The target is DsrE, a sulfur reduction protein from Sulfobacillus; the chain shown may be one domain of it.

Target sequence: MAKLLVLIVSGPNDPAKVKAGLGFSIVSQQSEQVDDVKICFFADGVEVLAPGAIQPFESLIHKVQELGIFTMACQLHAEQKHLDDVIRKEQPTIDLHYVGEDLVKALTEGYQFVSF

The site combines loops, strands and helix surface. Acidic target residues E32, D35, D36, E66 and E109 lie among the basic K3 and K38, with L67, G68, I69 and F70 forming a less polar patch. The binder is a nanobody, numbered sequentially along its chain.

Starting binder sequence: EVQLVESGGGLVEAGGSLRLSCVASGLTSDNYVMAWFRQVPGQEREFVSHILWRYGTAYYADSVKGRFTISRDNAKNAMYLQMNELKPDDTAVYYCAAVVKKKRPVTDPEAYAFWGQGTQVTVSS

Computed backbone of the complex, before any changes:
Amino acid sequence: MAKLLVLIVSGPNDPAKVKAGLGFSIVSQQSEQVDDVKICFFADGVEVLAPGAIQPFESLIHKVQELGIFTMACQLHAEQKHLDDVIRKEQPTIDLHYVGEDLVKALTEGYQFVSF
Amino acid sequence: EVQLVESGGGLVEAGGSLRLSCVASGLTSDNYVMAWFRQVPGQEREFVSHILWRYGTAYYADSVKGRFTISRDNAKNAMYLQMNELKPDDTAVYYCAAVVKKKRPVTDPEAYAFWGQGTQVTVSS
Repeated sequence: MAKLLVLIVSGPNDPAKVKAGLGFSIVSQQSEQVDDVKICFFADGVEVLAPGAIQPFESLIHKVQELGIFTMACQLHAEQKHLDDVIRKEQPTIDLHYVGEDLVKALTEGYQFVSF
Repeated sequence: EVQLVESGGGLVEAGGSLRLSCVASGLTSDNYVMAWFRQVPGQEREFVSHILWRYGTAYYADSVKGRFTISRDNAKNAMYLQMNELKPDDTAVYYCAAVVKKKRPVTDPEAYAFWGQGTQVTVSS
């Protein structure tokens, strides 16, 4: 059975790609053919989580949380954009950390990567 | 066979604290959700909190946020619910639940395949 890591690399200025990534994560988690789904907000994707930018995506993010999909965000990219403190405060259910080792570990555990 | 055994319920005065435990056996994967539900007679089971076992990520119902903390101990296969600032409205039978395949919303009791027998929590005013 498949294991999926969804990289959200598009920022809030490309809402169709962000929504597609979140929506695909939801559909995949509900599929009998998928054992696990992880989401990582990466690069410009961390901007999606900022106050003022997150609102178009809140219903999808809520569904992701309801389905128990593990969600992380790259602390390095958030720091470079000066968003790390506000994301940590406003989005406590999203695991904000330096994700590089987690991404490598997911590769070695057989996760298939799909970027949006 | 999966078995879930709750403990730690009891009588406590309003404003007090209790810690519930749930010991699990028979789960062969770490990719599962464990949850606490509670039930008042004549009402449906209400979601309280869940934890993604593999990651330790916790989620809470709005009514208990800031007062309750869910945690896990992998070595003991145990989940805990620390309940602080207890109110009479928290009076209920508390159930431990588990599911491996997360196909339904994990706040829905129908999502869960395995249930404990429950432990009574009574909060006096």

At the start, CDR1 residue N31 hydrogen-bonds to the backbone of target D35. In CDR2, L52 and Y55 meet F70, and R54 and Y55 hydrogen-bond to Y111 and D36. In CDR3, K102 forms a salt bridge with D36, while V106 pairs backbone to backbone with E66. Structures and outcomes here are all computed; no binding measurement enters this text. Each candidate is compared with the baseline, the best design so far.

Problem: K102 sits in CDR3, facing target D36. Estimate whether the mutation K102->R improves, impairs or maintains binding.

Solution: Likely improves, by a large predicted margin, so R102 enters the baseline. The lysine's salt bridge with D36 gives way to side-chain hydrogen bonds to the backbone of L67 and G68, plus contact with L67. Arginine can form several hydrogen bonds at once, which probably helps. Nearby, K101 gains contacts with Q29 and Q30.

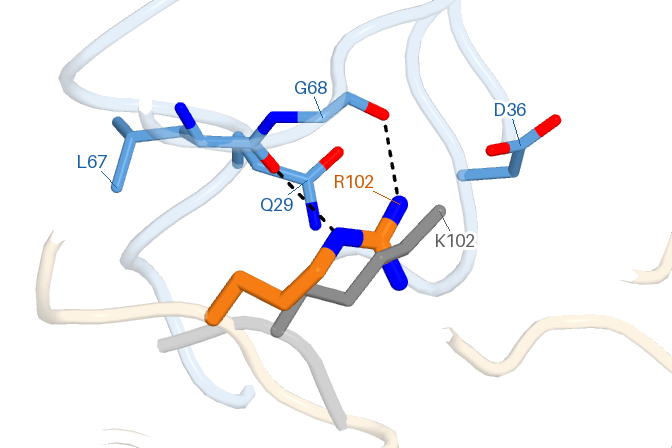
Close-up of K102->R, with the old side chain gray, the new one orange and target residues Q29, D36, L67 and G68 blue. Only one of the repeated predictions is pictured each time, with dashes for its possible hydrogen bonds; the text counts only contacts that most of the models share.

Problem: Y55, in CDR2, hydrogen-bonds to target D36 and lies against K38 and F70. Is the Y55->K variant expected to keep, gain or lose binding?

Solution: Likely to lose binding, and the predicted loss is large; the baseline stays. The model finds no reliable placement for this candidate. Lysine has no aromatic ring to set against F70, and it brings a positive charge towards K38, a plausible reason for the failure.

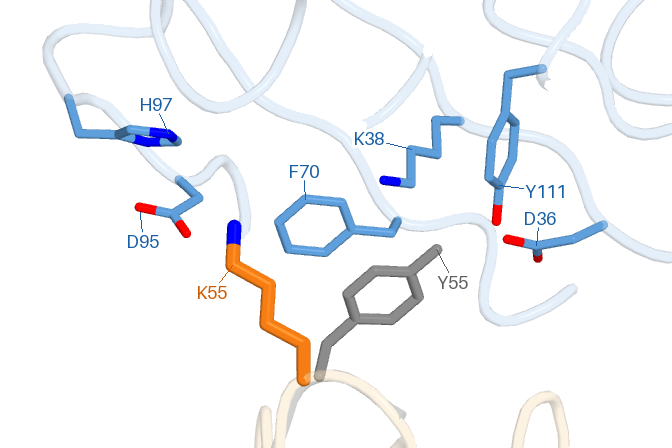
Y55->K laid onto the earlier design's pose, near target residues D36, K38, F70, D95, H97 and Y111.

Problem: L52 in CDR2 touches target G68. In CDR3, K103 bonds to Q30 through its backbone and to E32 through a salt bridge, and V106 pairs with the E66 backbone. True or false: L52->S/K103->L/V106->Y would boost affinity.

Solution: False; predicted affinity goes down sharply, and the baseline stays. No dependable pose emerges, so the old contacts cannot be traced. Losing lysine's charge opposite E32 may contribute, but the three mutations cannot be separated.

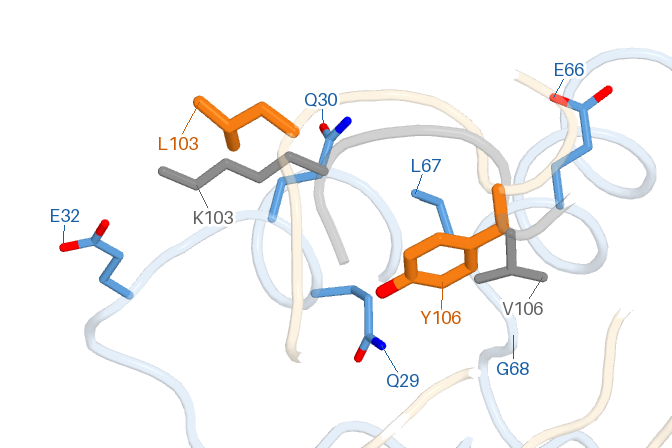
Close-up of V106->Y and K103->L with target residues Q29, Q30, E32, E66, L67 and G68.

Problem: In the baseline, R54 reaches target D36 and Y111, Y55 holds D36, K38 and F70, and R102 holds the L67 and G68 backbone. Estimate the effect of R54->M/Y55->I/R102->I on binding.

Solution: Likely impairs, with a large predicted drop; the baseline is unchanged. Again the model cannot place the binder with confidence. All three replacements have side chains that cannot form the original hydrogen bonds, a likely handicap at this polar site, though no single mutation can be blamed.

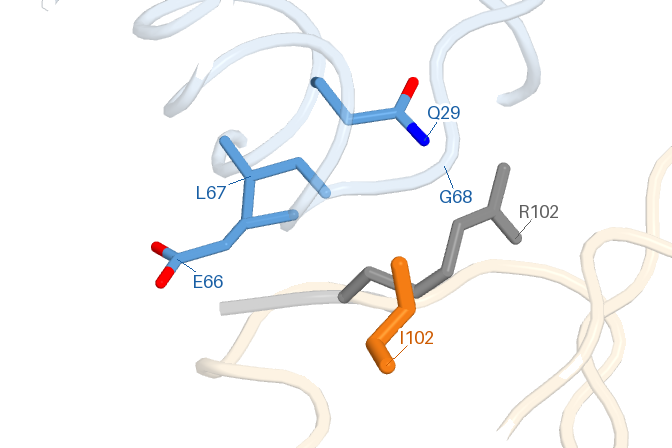
Close-up of R102->I with target residues Q29, E66, L67 and G68.

Problem: H50, in CDR2, makes no lasting contact with the target. Would H50->F be expected to keep, gain or lose binding?

Solution: Likely to gain binding, a plain predicted improvement, and F50 joins the baseline. The new ring only grazes target Q65, while neighbouring L52 regains contact with F70. A larger nonpolar side chain may favor this patch, but these modest changes do not fully explain the gain.

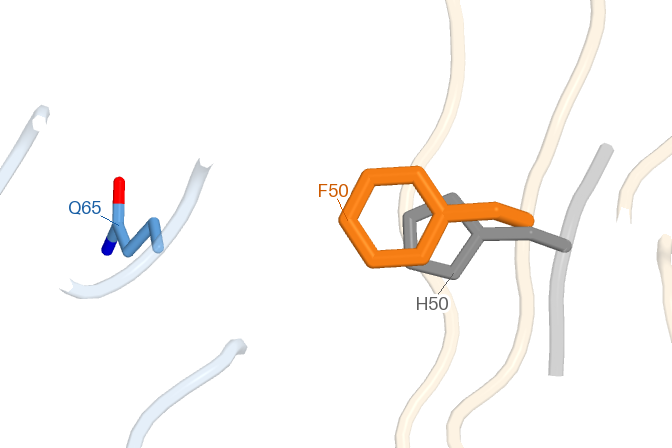
Close-up of H50->F with target residue Q65.

Problem: N31, in CDR1, hydrogen-bonds to the backbone of target D35 and touches D36. True or false: N31->Y would boost affinity.

Solution: True; predicted affinity goes up plainly, and Y31 joins the baseline. The hydrogen bond disappears, but tyrosine rests against both D35 and D36, perhaps because its ring offers more surface. Elsewhere, F50 now meets G68, R54 trades its salt bridge with D36 for one with E109, and K101 shifts its backbone contacts towards E32.

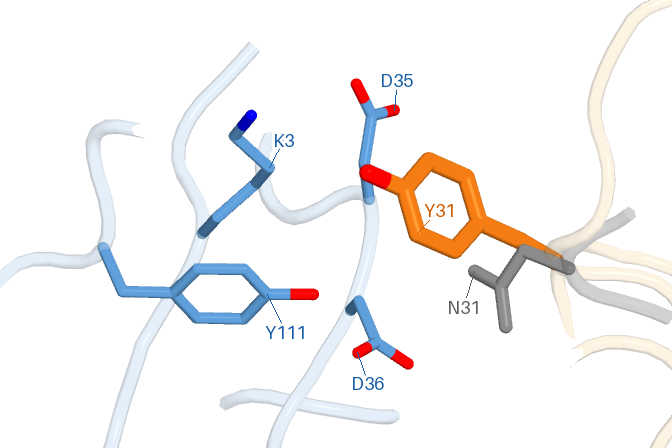
Close-up of N31->Y with target residues K3, D35, D36 and Y111.

Problem: V106, in CDR3, pairs with target E66 through the backbone of both chains. Estimate whether V106->L improves, impairs or maintains binding.

Solution: Likely maintains; the prediction is about level, and V106 stays in the baseline. The backbone pairing survives, as it can when only a side chain changes. Leucine adds contact with L67, while R102 gains a salt bridge with D36 but loses its hydrogen bond to Q29.

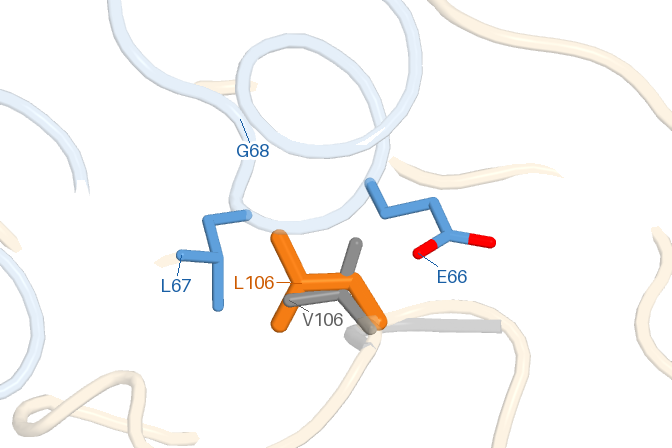
Close-up of V106->L with target residues E66, L67 and G68.

Problem: T57, in CDR2, lies at the edge of the interface, lightly touching target F70 and T93. Is T57->S expected to keep, gain or lose binding?

Solution: Likely to keep it, with predicted binding about level; the baseline retains T57. Serine still brushes F70 but no longer reaches T93. It is a small, polar replacement at a position with little contact to lose, which fits the result.

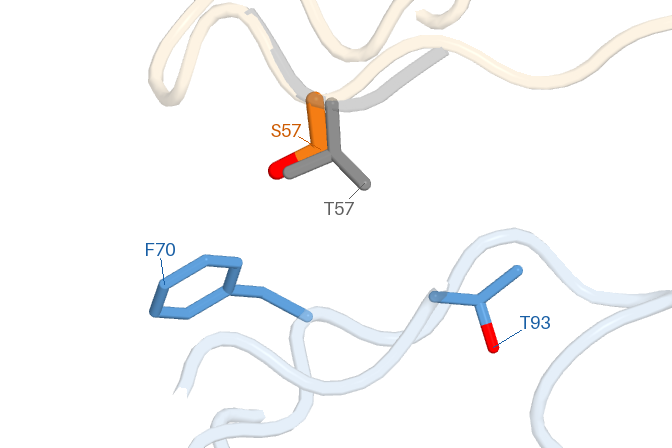
Close-up of T57->S with target residues F70 and T93.

Problem: V99 is in CDR3 but has no steady contact with the target. True or false: V99->A would boost affinity.

Solution: False; affinity is predicted to go down, plainly though not drastically, and V99 remains in the baseline. A99 touches nothing on the target either. R102 gains a salt bridge with D36 but loses its bond to Q29, and K101 loses the V34 backbone. The smaller side chain may support the loop less well, though the contacts cannot confirm this.

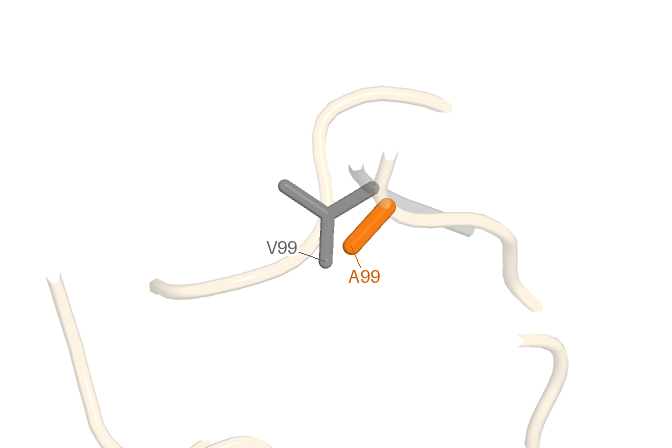
Close-up of V99->A, where no target residue is close enough to be drawn.

Problem: CDR2 residues F50 and L52 lie against target G68, with L52 also meeting F70; P105, in CDR3, touches E66. Estimate the effect of F50->I/L52->G/P105->D on binding.

Solution: Likely impairs, with a large predicted loss, and the baseline stays. The model settles on no trustworthy pose. Glycine removes the leucine side chain and aspartate places a negative charge near E66; either could hurt, but the candidate does not isolate them.

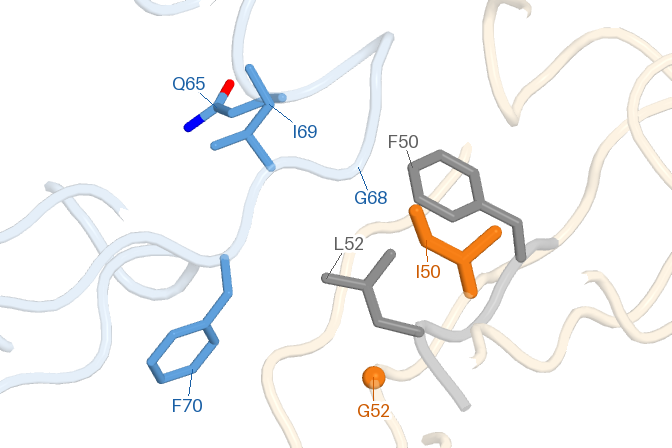
Close-up of L52->G and F50->I with target residues Q65, G68, I69 and F70.

Problem: Y55->F keeps the aromatic ring in CDR2 but removes the hydroxyl. Is this variant expected to keep, gain or lose binding?

Solution: Likely to lose binding, again by a large predicted margin; Y55 stays in the baseline. No reliable pose is found. Phenylalanine cannot make tyrosine's side-chain hydrogen bond to target D36, so the ring alone appears insufficient here.

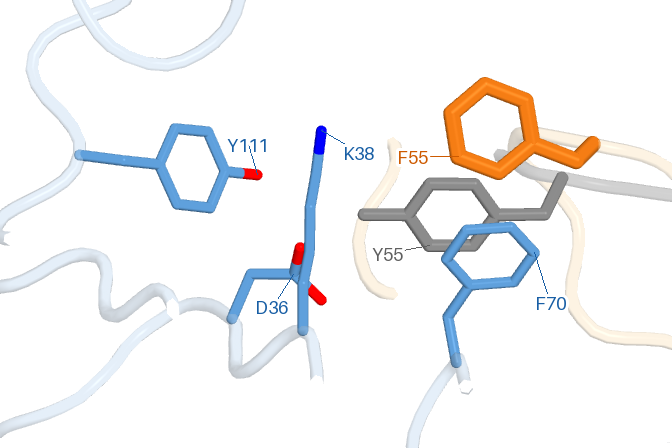
Y55->F laid onto the earlier design's pose, near target residues D36, K38, F70 and Y111.

Problem: Y59, in CDR2, rests against target Q65 and T93. True or false: Y59->N would boost affinity.

Solution: False; affinity is predicted to go down plainly, and the baseline keeps Y59. N59 only skims T93, F50 loses its contact with G68, and R102 loses contact with Q29. The smaller, more polar side chain probably covers this edge less well.

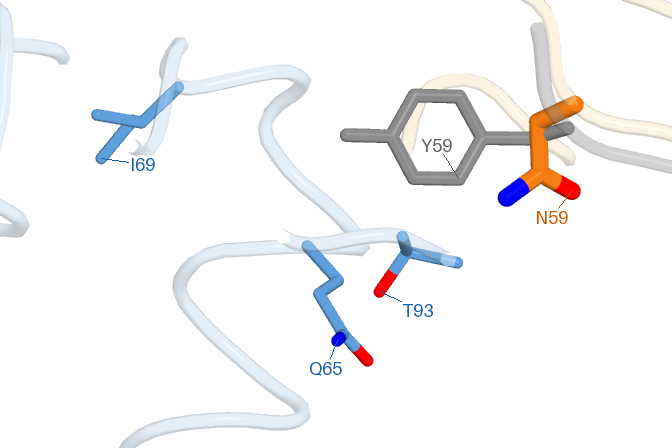
Close-up of Y59->N with target residues Q65, I69 and T93.

Problem: Y31 touches target D35 and D36, R54 pairs with E109, and R102 bonds to Q29 and to the L67 and G68 backbone. Estimate the effect of Y31->N/R54->E/R102->K on binding.

Solution: Likely impairs, by a large predicted margin; the baseline stands. N31 makes weaker contact, E54 loses the E109 salt bridge, and K102 bonds to D36 and the G68 backbone but loses Q29 and L67. Reversing the charge at position 54 plausibly hurts beside E109, but the three effects remain entangled.

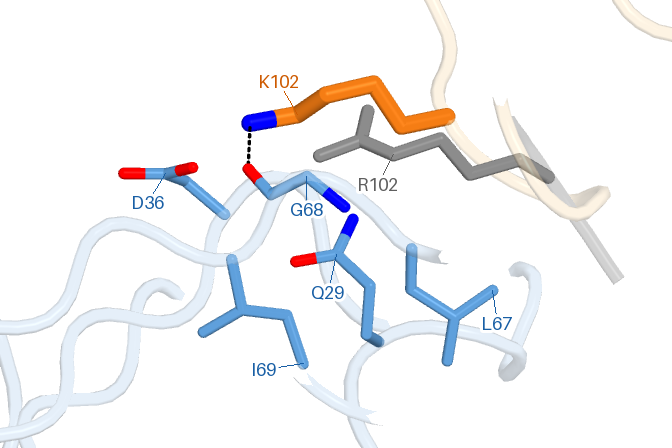
Close-up of R102->K with target residues Q29, D36, L67, G68 and I69.

Problem: T57 grazes target F70 and T93, K103 bonds to Q30 through its backbone, and R104 lies near E66 and L67. Is T57->D/K103->T/R104->H expected to keep, gain or lose binding?

Solution: Likely to lose binding, with a large predicted fall; the baseline is unchanged. D57 rests against F70 but sits near the like-charged D95, a possible penalty. T103 loses the backbone bond to Q30, while H104 stays as loosely placed as R104. The share of each mutation is unknown.

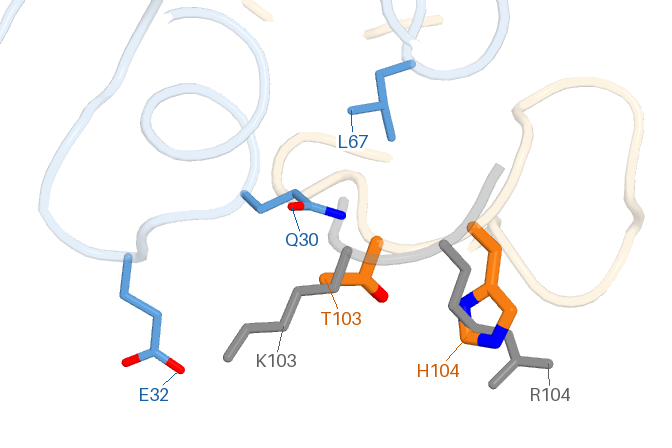
Close-up of K103->T and R104->H with target residues Q30, E32 and L67.

Problem: T57 and Y59 line the CDR2 edge, while V100, in CDR3, has no steady target contact. True or false: T57->S/Y59->L/V100->E would boost affinity.

Solution: True; affinity is predicted to go up plainly, and all three mutations enter the baseline. The contacts do not explain why: S57 only brushes F70, L59 only brushes Q65, and E100 touches nothing steadily. T57->S was level alone, so the gain may need Y59->L, V100->E or a combination.

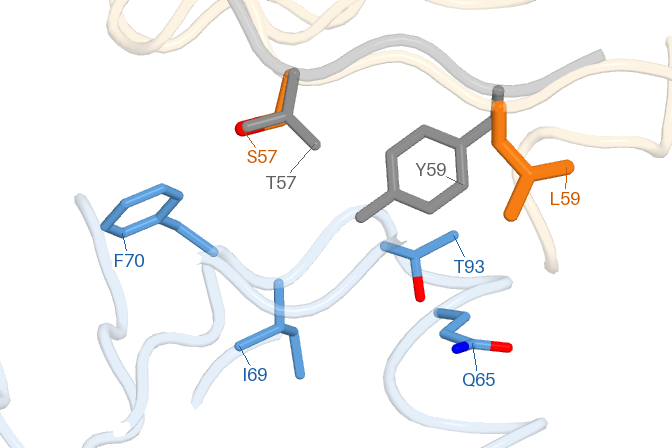
Close-up of Y59->L and T57->S with target residues Q65, I69, F70 and T93.

Problem: R102 now bonds to target Q29 and to the backbone of L67 and G68. Estimate whether R102->N improves, impairs or maintains binding.

Solution: Likely impairs, with a large predicted loss, and R102 stays in the baseline. N102 keeps bonds to Q29 and the L67 backbone but loses G68. K101 also loses the E32 backbone, and P105 its contact with E66. Asparagine's shorter, uncharged side chain probably cannot replace arginine's reach.

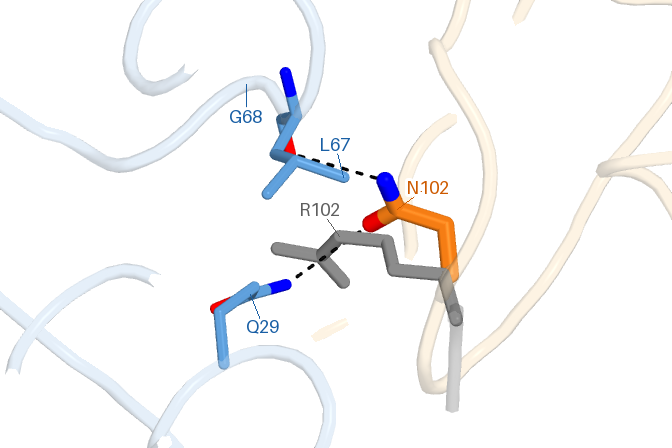
Close-up of R102->N with target residues Q29, L67 and G68.

Problem: Y31 rests against target D35 and D36. Is Y31->R, which places a positive charge beside these acids, expected to keep, gain or lose binding?

Solution: Likely to lose binding, and by a large predicted margin; the baseline keeps Y31. This is surprising, since R31 still touches both acids and adds a hydrogen bond to the D35 backbone, while K103 gains a salt bridge with E32. Y55, K101 and R102 each lose a contact, but these losses do not clearly account for the size of the fall.

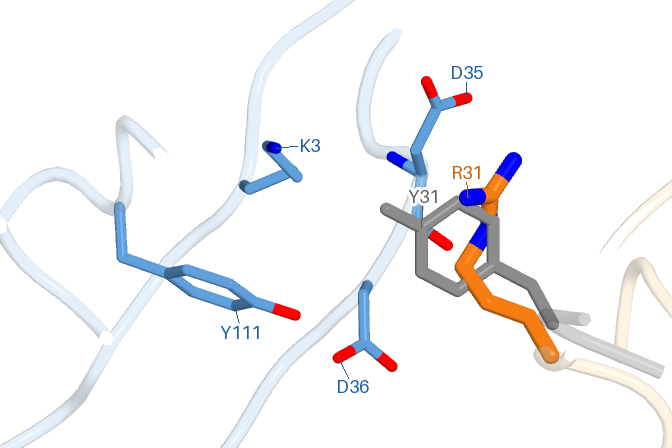
Close-up of Y31->R with target residues K3, D35, D36 and Y111.

The overall best is therefore the baseline carrying N31->Y, H50->F, T57->S, Y59->L, V100->E and K102->R. It is predicted to bind far better than the start, with a confidently modelled interface.

Final binder sequence: EVQLVESGGGLVEAGGSLRLSCVASGLTSDYYVMAWFRQVPGQEREFVSFILWRYGSALYADSVKGRFTISRDNAKNAMYLQMNELKPDDTAVYYCAAVEKRKRPVTDPEAYAFWGQGTQVTVSS

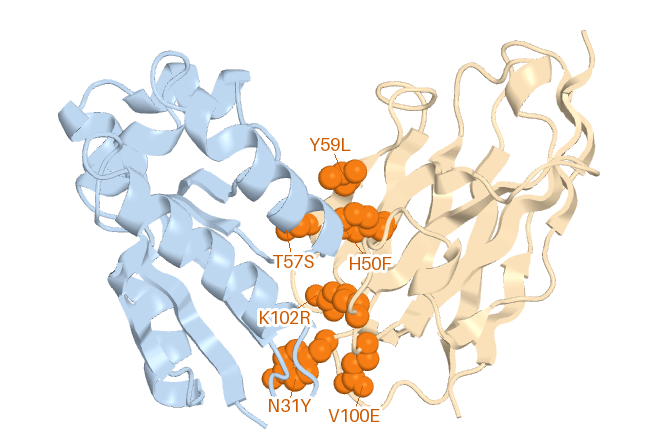
The whole final complex, with the target pale blue, the binder pale orange and the side chains that differ from the start shown as orange spheres.

What does this target want from a binder? The predictions favor tyrosine at position 55, where both ring and hydroxyl seem to matter: lysine and phenylalanine each fail alone. They favor arginine at 102, reaching Q29 and the L67 and G68 backbone; lysine and asparagine are poorer substitutes. At 31, tyrosine suits the D35 and D36 surface better than asparagine or arginine, so extra positive charge is not automatically useful beside acids.

Around G68 and F70, phenylalanine at 50 and leucine at 52 look favorable, though the losses at 52 came only in combinations. A basic side chain at 54 can pair with E109, and lysines at 101 and 103 suit the acidic and backbone-rich stretch from Q29 to D35; the evidence at 54 and 103 is likewise combined, and 101 was never varied. Position 106 tolerates valine or leucine while its backbone pairs with E66.

At the edge, 57 accepts threonine or serine. Position 59 disfavors asparagine, while leucine is acceptable at least alongside S57 and E100. Avoid trimming V99 even though it does not touch the target, and be wary of acidic side chains near E66, D95 or E109, a caution drawn from combined mutations rather than isolated ones.